# Mutating a nanobody against an Entotheonella ArsR-type protein

The surface this nanobody covers is mostly helical, with some loop and a little strand. It belongs to an HTH arsR-type domain-containing protein from Entotheonella.

Target sequence: MKPIVDLIETETLPRYSDAFKALGHPARLQIFFFLVTKGAEGGNVSEIKAHVGIPDSTLSHHLETLRHAQLLHSDKQQQWIYYRVNVEMTNDLVRLLTACC

Starting nanobody: QVQLQESGGGSVQAGGSLKLSCAASGRTSGIIEMGWFRQAPGQDREFVATIILGFLTVYADSVKGRFTISRDNAKNTGYLQMNSLKPEDTAVYYCAATENILLRKPEDADYWGQGTQVTVSS

Predicted starting complex, target first:
């Protein structure tokens, strides 16, 4: 059982900090929220590109940034790469931000 | 615990509109996603719409363009505006909520309302 809402655990702060830094870009916010609406199945690169409308090389960089920050998972289904929201990390971040209330 | 109470159901002729409300009470600060399911007689509960974090919306294909989901976080109340109603929309409508970000199937819900009847006559 974790979300970690206890901020005295210093081992978890860099992970959350990296996630917030990755979300601190308009295109990455658009990608992330789009993938939240796609649910557990996520979306492939073509679907993401159609939604956000940015060049392929830029999109690839943003997806890697989000994946490295543990906000997205990727997996290969047949010949397609799908991205989906890391549900556990997302829940942890929401709970972290709302724990005061 | 969280309690959900639906209201706004009723009877309407085809082409009409209804607005459903779902009031949440209790320990509501943990709710990430609220949504609506419906169940027609002899059918399984089916997904209708959900609102995530108060602003991201997802709709079943059968209701897109006709239904609008919204949430008033200050009142802990969700709404489902149903326009251009059809006889096939007749069902008991259930409010659902979860403490996780994905609410697409009945088993995803942590909390359920009692249901409110919507009847659309031809």
């Amino acid at each position: 059982m974790k979300p970690i809402v206890d901020l005295i655990e210093t081992e978890t702060l860099p992970r959350y900090s990296d996630a917030f830094k990755a979300l601190g870009h308009p295109a990455r916010l658009q990608i992330f929220f789009f993938l939240v609406t796609k649910g557990a199945e996520g979306g492939n690169v073509s679907e993401i590109k159609a939604h956000v409308g940015i060049p392929d090389s830029t999109l690839s960089h943003h997806l890697e940034t989000l994946r490295h920050a543990q906000l997205l998972h990727s997996d290969k289904q047949q010949q397609w790469i799908y991205y989906r929201v890391n549900v556990e990390m997302t829940n942890d971040l929401v709970r972290l931000l709302t724990a005061c209330c | 615990q969280v309690q959900l109470q639906e209201s706004g159901g009723g009877s309407v002729q085809a082409g009409g509109s209804l607005k459903l409300s779902c009031a949440a009470s209790g320990r509501t600060s943990g709710i990430i996603e609220m949504g609506w399911f419906r169940q027609a007689p002899g059918q399984d509960r089916e997904f209708v719409a959900t609102i995530i974090l108060g602003f991201l919306t997802v709709y079943a294909d059968s209701v897109k363009g006709r239904f609008t989901i919204s949430r008033d976080n200050a009142k802990n109340t969700g709404y489902l505006q149903m326009n251009s109603l059809k006889p096939e929309d007749t069902a008991v409508y259930y409010c659902a909520a979860t403490e996780n970000i994905l609410l697409r199937k009945p088993e995803d819900a942590d909390y359920w309302g009692q249901g409110t009847q919507v009847t659309v006559s031809s």

All structures and outcomes here are computed predictions, not laboratory measurements. Each variant is made from and compared with the template, the best design so far. Mutations are always in the nanobody, whose binding loops are CDR1, CDR2 and CDR3, and numbering is sequential along each chain.

## 1. Asn100Ser

Problem: Is it correct that Asn100Ser is predicted to outperform the starting template?

Solution: Correct; it is predicted to bind better and becomes the template. Both side chains hydrogen-bond from CDR3 to target Asn91, and nanobody Leu102 loses contact with target Val87, so the contacts do not explain the gain.

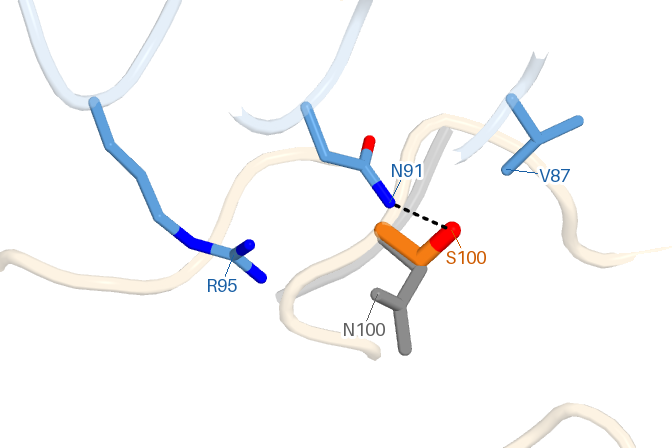
Asn100Ser near target Val87, Asn91 and Arg95, with the old side chain gray, the new one orange and target residues blue. The close-ups each come from a single predicted structure, whose polar contacts are dashed; some don't hold up in repeat predictions, and the text doesn't count them.

## 2. Leu53Met/Ser100Asn

Problem: Leu53Met/Ser100Asn and the template have about equal predicted binding. True or false?

Solution: False; predicted binding is worse. In CDR2, methionine touches target Val94 as leucine does. The restored asparagine hydrogen-bonds to target Arg95 as well as Asn91. Undoing the earlier gain may account for the loss, but methionine's share is unknown.

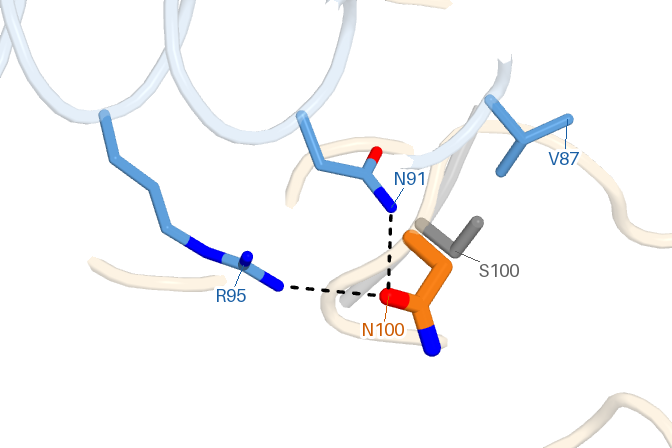
Ser100Asn beside target Val87, Asn91 and Arg95.

## 3. Ile101Leu

Problem: Is Ile101Leu expected to strengthen, weaken or preserve binding?

Solution: It preserves binding, by this prediction, and the template stays. Leucine gives up target Val85 but keeps Val87, Thr90 and the backbone hydrogen bond to Asn91, while nanobody Leu102 regains target Val87. Either branched hydrocarbon seems to suit this CDR3 position.

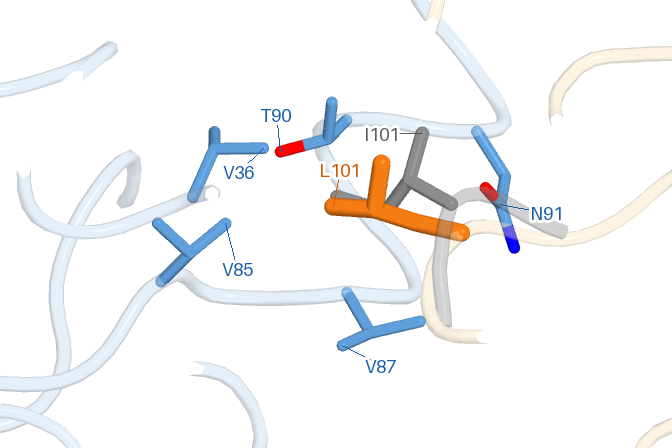
Ile101Leu among target Val85, Val87, Thr90 and Asn91.

## 4. Ile52Val/Leu102Lys

Problem: Is it correct to expect Ile52Val/Leu102Lys to outperform the template?

Solution: Incorrect; it is predicted to underperform. Valine retains isoleucine's contact with target Val36, but lysine loses leucine's contact with target Gly39 and finds no stable partner. Nanobody Arg104 adds a hydrogen bond to the target's Val36 backbone. Less bulk at 52, charge at 102, or both could be responsible.

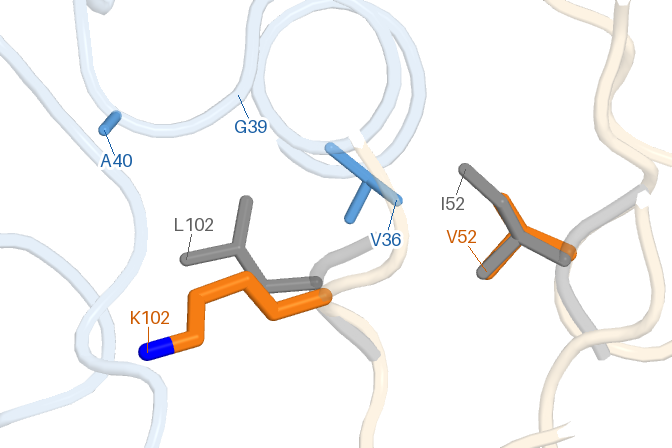
Ile52Val/Leu102Lys with target Val36, Gly39 and Ala40.

## 5. Ile101Tyr

Problem: Ile101Tyr roughly matches the template in modelled binding. True or false?

Solution: False; modelled binding is worse. Tyrosine keeps isoleucine's partners and adds packing and a hydrogen bond at target Val36. However, hydrogen bonds from nanobody Glu99 and Ser100 to target Arg95 and Asn91 disappear, suggesting that the large ring displaces its own loop.

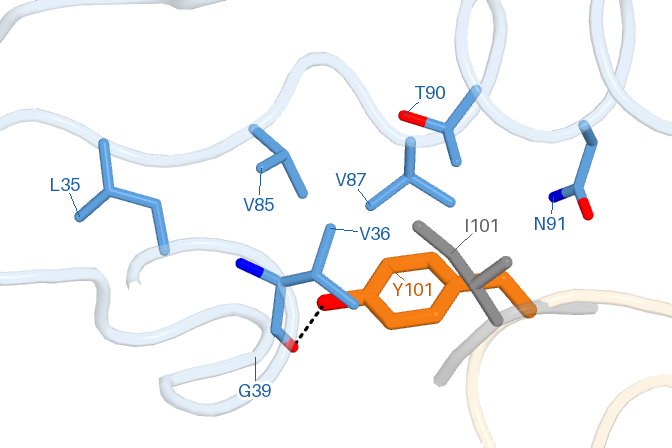
Ile101Tyr among target Val36, Val85, Val87, Thr90 and Asn91.

## 6. Leu56Arg

Problem: What is the best estimate for Leu56Arg: stronger, weaker or unchanged binding?

Solution: Far weaker, by this prediction. Leucine in CDR2 rests against target Phe33, Val36 and Thr37, whereas the arginine variant cannot be placed reliably on the target. This largely nonpolar patch probably offers little to compensate for burying a charge.

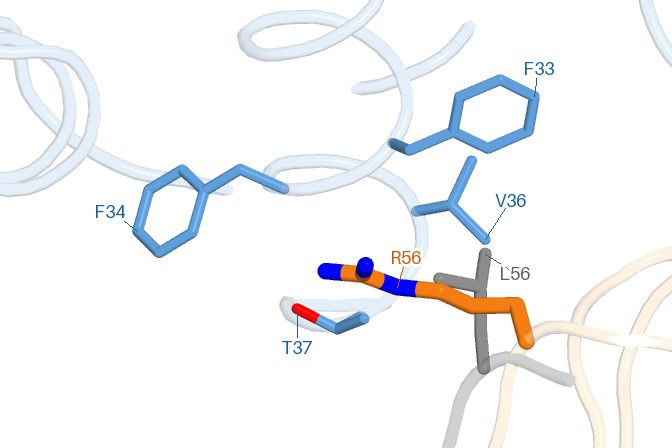
Leu56Arg near target Phe33, Phe34, Val36 and Thr37.

## 7. Ile101Ser

Problem: Is it correct that Ile101Ser beats the template in computed binding?

Solution: Incorrect; computed binding is much worse. Isoleucine covers target Val85, Val87 and Thr90, but with serine the arrangement of the complex becomes uncertain. A small polar side chain presumably cannot replace that hydrophobic packing.

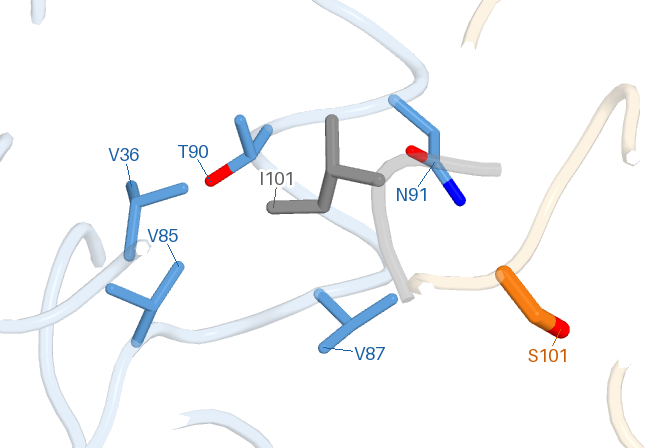
Ile101Ser, overlaid on the template's pose, with target Val85, Val87, Thr90 and Asn91.

## 8. Phe55Leu

Problem: Phe55Leu leaves predicted binding about the same. True or false?

Solution: False; predicted binding falls. Phenylalanine in CDR2 meets target Phe33, while leucine makes no lasting contact, although nanobody Leu102 recovers target Val87. The aromatic ring's reach and flat face probably matter here.

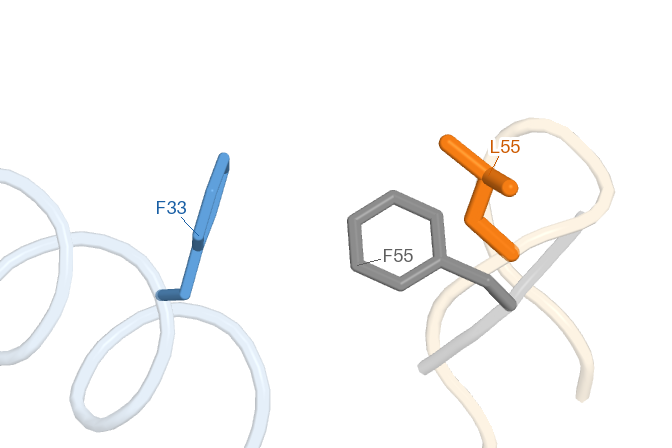
Phe55Leu beside target Phe33.

## 9. Leu56Phe/Arg104Ser

Problem: Should Leu56Phe/Arg104Ser be expected to strengthen, weaken or preserve binding?

Solution: It weakens predicted binding greatly. In the template, leucine contacts target Phe33, Val36 and Thr37, and arginine hydrogen-bonds to that threonine's backbone. The variant has no dependable placement. Crowding by the ring and loss of the hydrogen bond are both plausible causes.

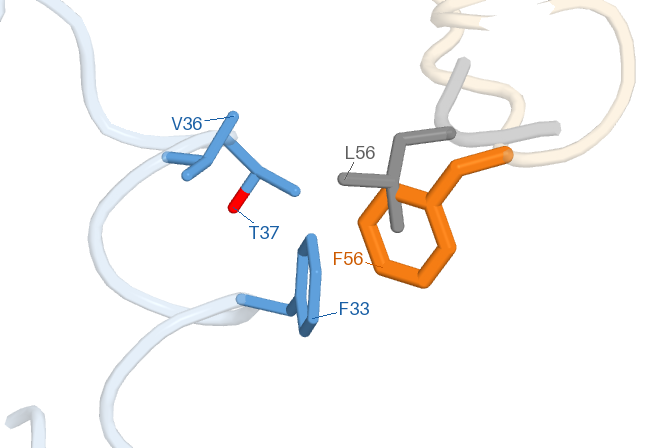
Leu56Phe with target Phe33, Val36 and Thr37.

## 10. Leu56Met

Problem: Is it correct that Leu56Met is modelled as outperforming the template?

Solution: Incorrect; it is modelled as underperforming. Methionine keeps target Phe33, Val36 and Thr37 as partners, and nanobody Leu102 and Arg104 even gain interactions, so the contacts leave the loss unexplained. Leucine's branched, less flexible shape may fit better.

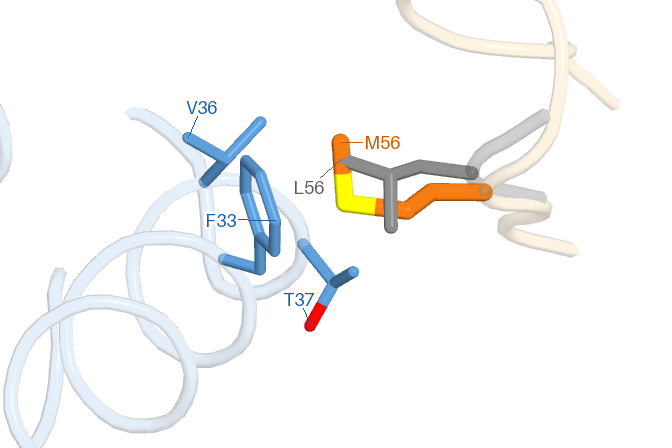
Leu56Met with target Phe33, Val36 and Thr37.

## 11. Ile52Asn

Problem: Ile52Asn and the template are predicted to bind about equally. True or false?

Solution: False; the variant is predicted to bind far worse. Isoleucine in CDR2 lies against target Val36, but asparagine holds no consistent contact. A new hydrogen bond from nanobody Arg104 to that valine's backbone apparently cannot replace the nonpolar packing.

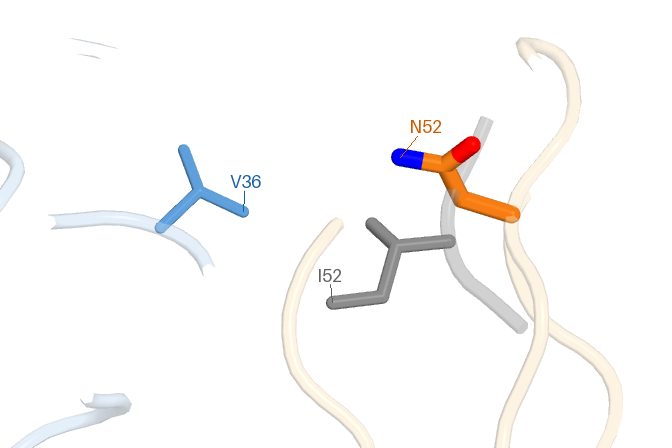
Ile52Asn beside target Val36.

## 12. Leu53Trp

Problem: Does Leu53Trp strengthen, weaken or preserve computed binding?

Solution: It weakens it, by this prediction. Leucine touches only target Val94, while tryptophan also reaches Phe33, Val36 and Thr90. Nanobody Leu102 and Arg104 gain contacts too, though Glu99 loses its backbone hydrogen bond to target Arg95. The double ring may be too bulky to settle comfortably.

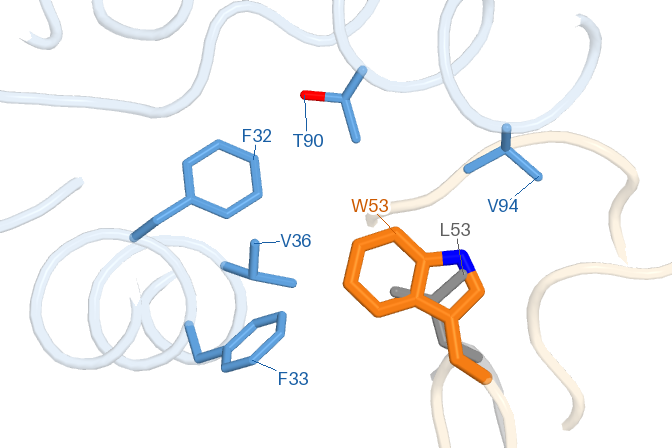
Leu53Trp among target Phe33, Val36, Thr90 and Val94.

## 13. Ile101Leu/Leu102Phe

Problem: Is it correct to expect better binding from Ile101Leu/Leu102Phe than from the template?

Solution: Correct; predicted binding improves, and both mutations join the template. Position 102 extends from target Gly39 alone to Val36, Gly39, Ala40 and Val87. Position 101 again gives up target Val85, and nanobody Ile32 gains contact with target Asn91. Since Ile101Leu alone is about neutral, the ring's broader coverage probably supplies the gain, perhaps helped by its neighbor.

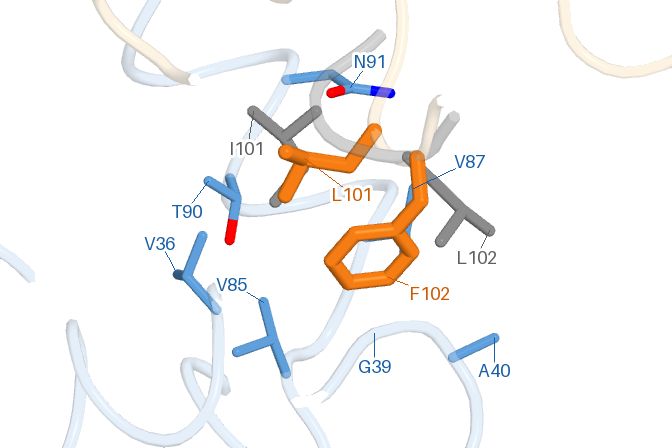
Ile101Leu/Leu102Phe among target Val36, Gly39, Ala40, Val87 and Thr90.

## 14. Arg104Leu

Problem: Arg104Leu is on par with the template in modelled binding. True or false?

Solution: False; modelled binding is weaker. Arginine in CDR3 hydrogen-bonds to the backbone of target Thr37, whereas leucine only grazes target Gly39. Nanobody Glu99 also loses its bond to target Arg95. A side chain that donates hydrogen bonds seems useful here.

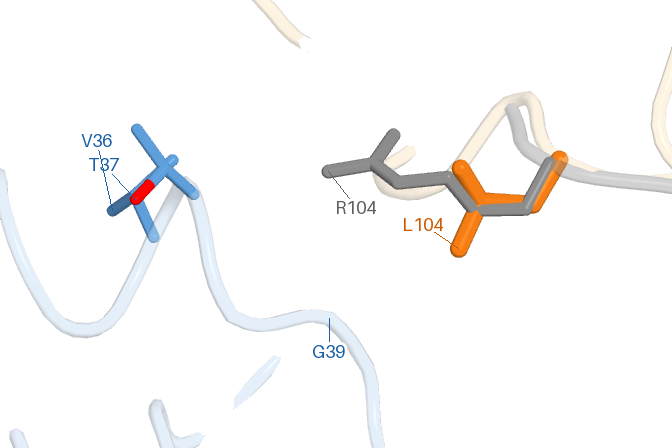
Arg104Leu near target Val36, Thr37 and Gly39.

## 15. Ser100Thr

Problem: What is the best estimate for Ser100Thr: stronger, weaker or unchanged binding?

Solution: About unchanged, by this prediction, so the template keeps serine. Both residues hydrogen-bond to target Asn91, and threonine's extra methyl group appears to make little difference.

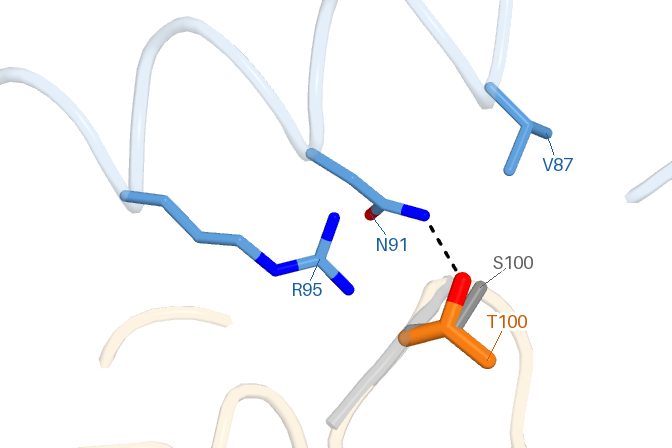
Ser100Thr beside target Val87, Asn91 and Arg95.

## 16. Leu53Phe

Problem: Is it correct that Leu53Phe is predicted to outperform the template?

Solution: Correct; it is predicted to bind better and is kept. Phenylalanine retains target Val94 and adds Phe33, Val36 and Thr90, while nanobody Glu99 loses its bond to target Arg95. Tryptophan makes the same trade and fares worse, so these contacts alone do not explain the gain. The smaller ring may fit more easily, although the templates also differ at 101 and 102.

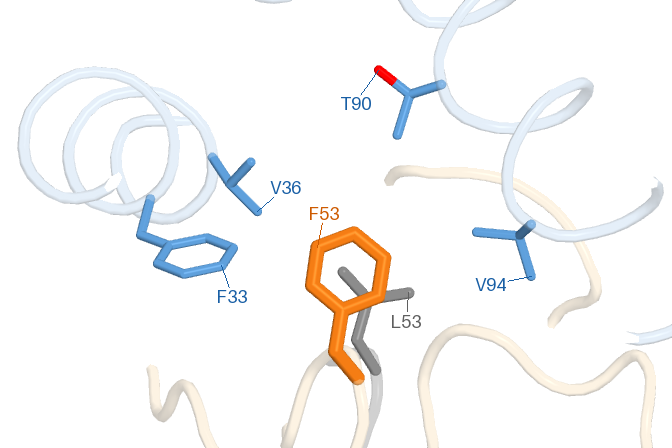
Leu53Phe among target Phe33, Val36, Thr90 and Val94.

## What does this target want from a binder?

The best design carries Leu53Phe/Asn100Ser/Ile101Leu/Leu102Phe. It is predicted to bind far better than the starting nanobody, and its interface is modelled with confidence.

Final sequence: QVQLQESGGGSVQAGGSLKLSCAASGRTSGIIEMGWFRQAPGQDREFVATIIFGFLTVYADSVKGRFTISRDNAKNTGYLQMNSLKPEDTAVYYCAATESLFLRKPEDADYWGQGTQVTVSS

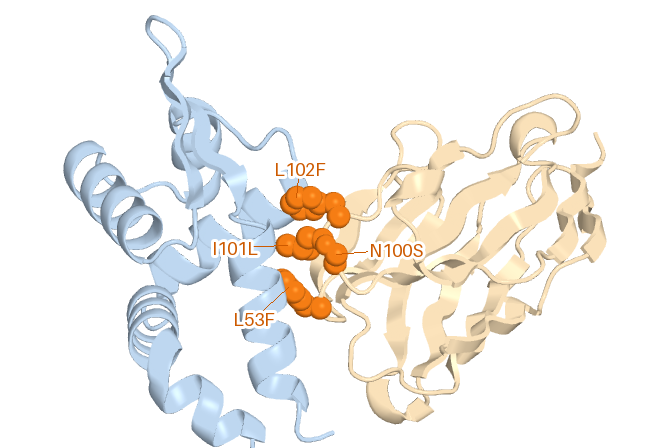
The whole final complex, with the target pale blue, the nanobody pale orange and side chains that differ from the start as orange spheres.

In CDR2, the predictions favor closely fitted hydrophobic side chains: Ile52 against target Val36, Phe55 against target Phe33, and Leu56 across target Phe33, Val36 and Thr37. Nanobody Phe53 bridges that helical patch and target Thr90 and Val94.

In CDR3, they favor serine or threonine at 100 for the hydrogen bond to target Asn91, and leucine or isoleucine at 101 against target Val87 and Thr90. Phenylalanine at 102, tested only alongside nanobody Leu101, covers the target's Gly39 and Ala40 loop, and arginine at 104 bonds to the backbone of target Thr37.

The predictions disfavor polar or charged replacements at nanobody positions 52, 56 and 101, where the largest single-mutation losses occur. They also disfavor giving up the ring at 55 or the arginine at 104. Tryptophan at 53 and tyrosine at 101 both touch more of the target yet lower predicted binding, so added bulk seems to help only where it fits.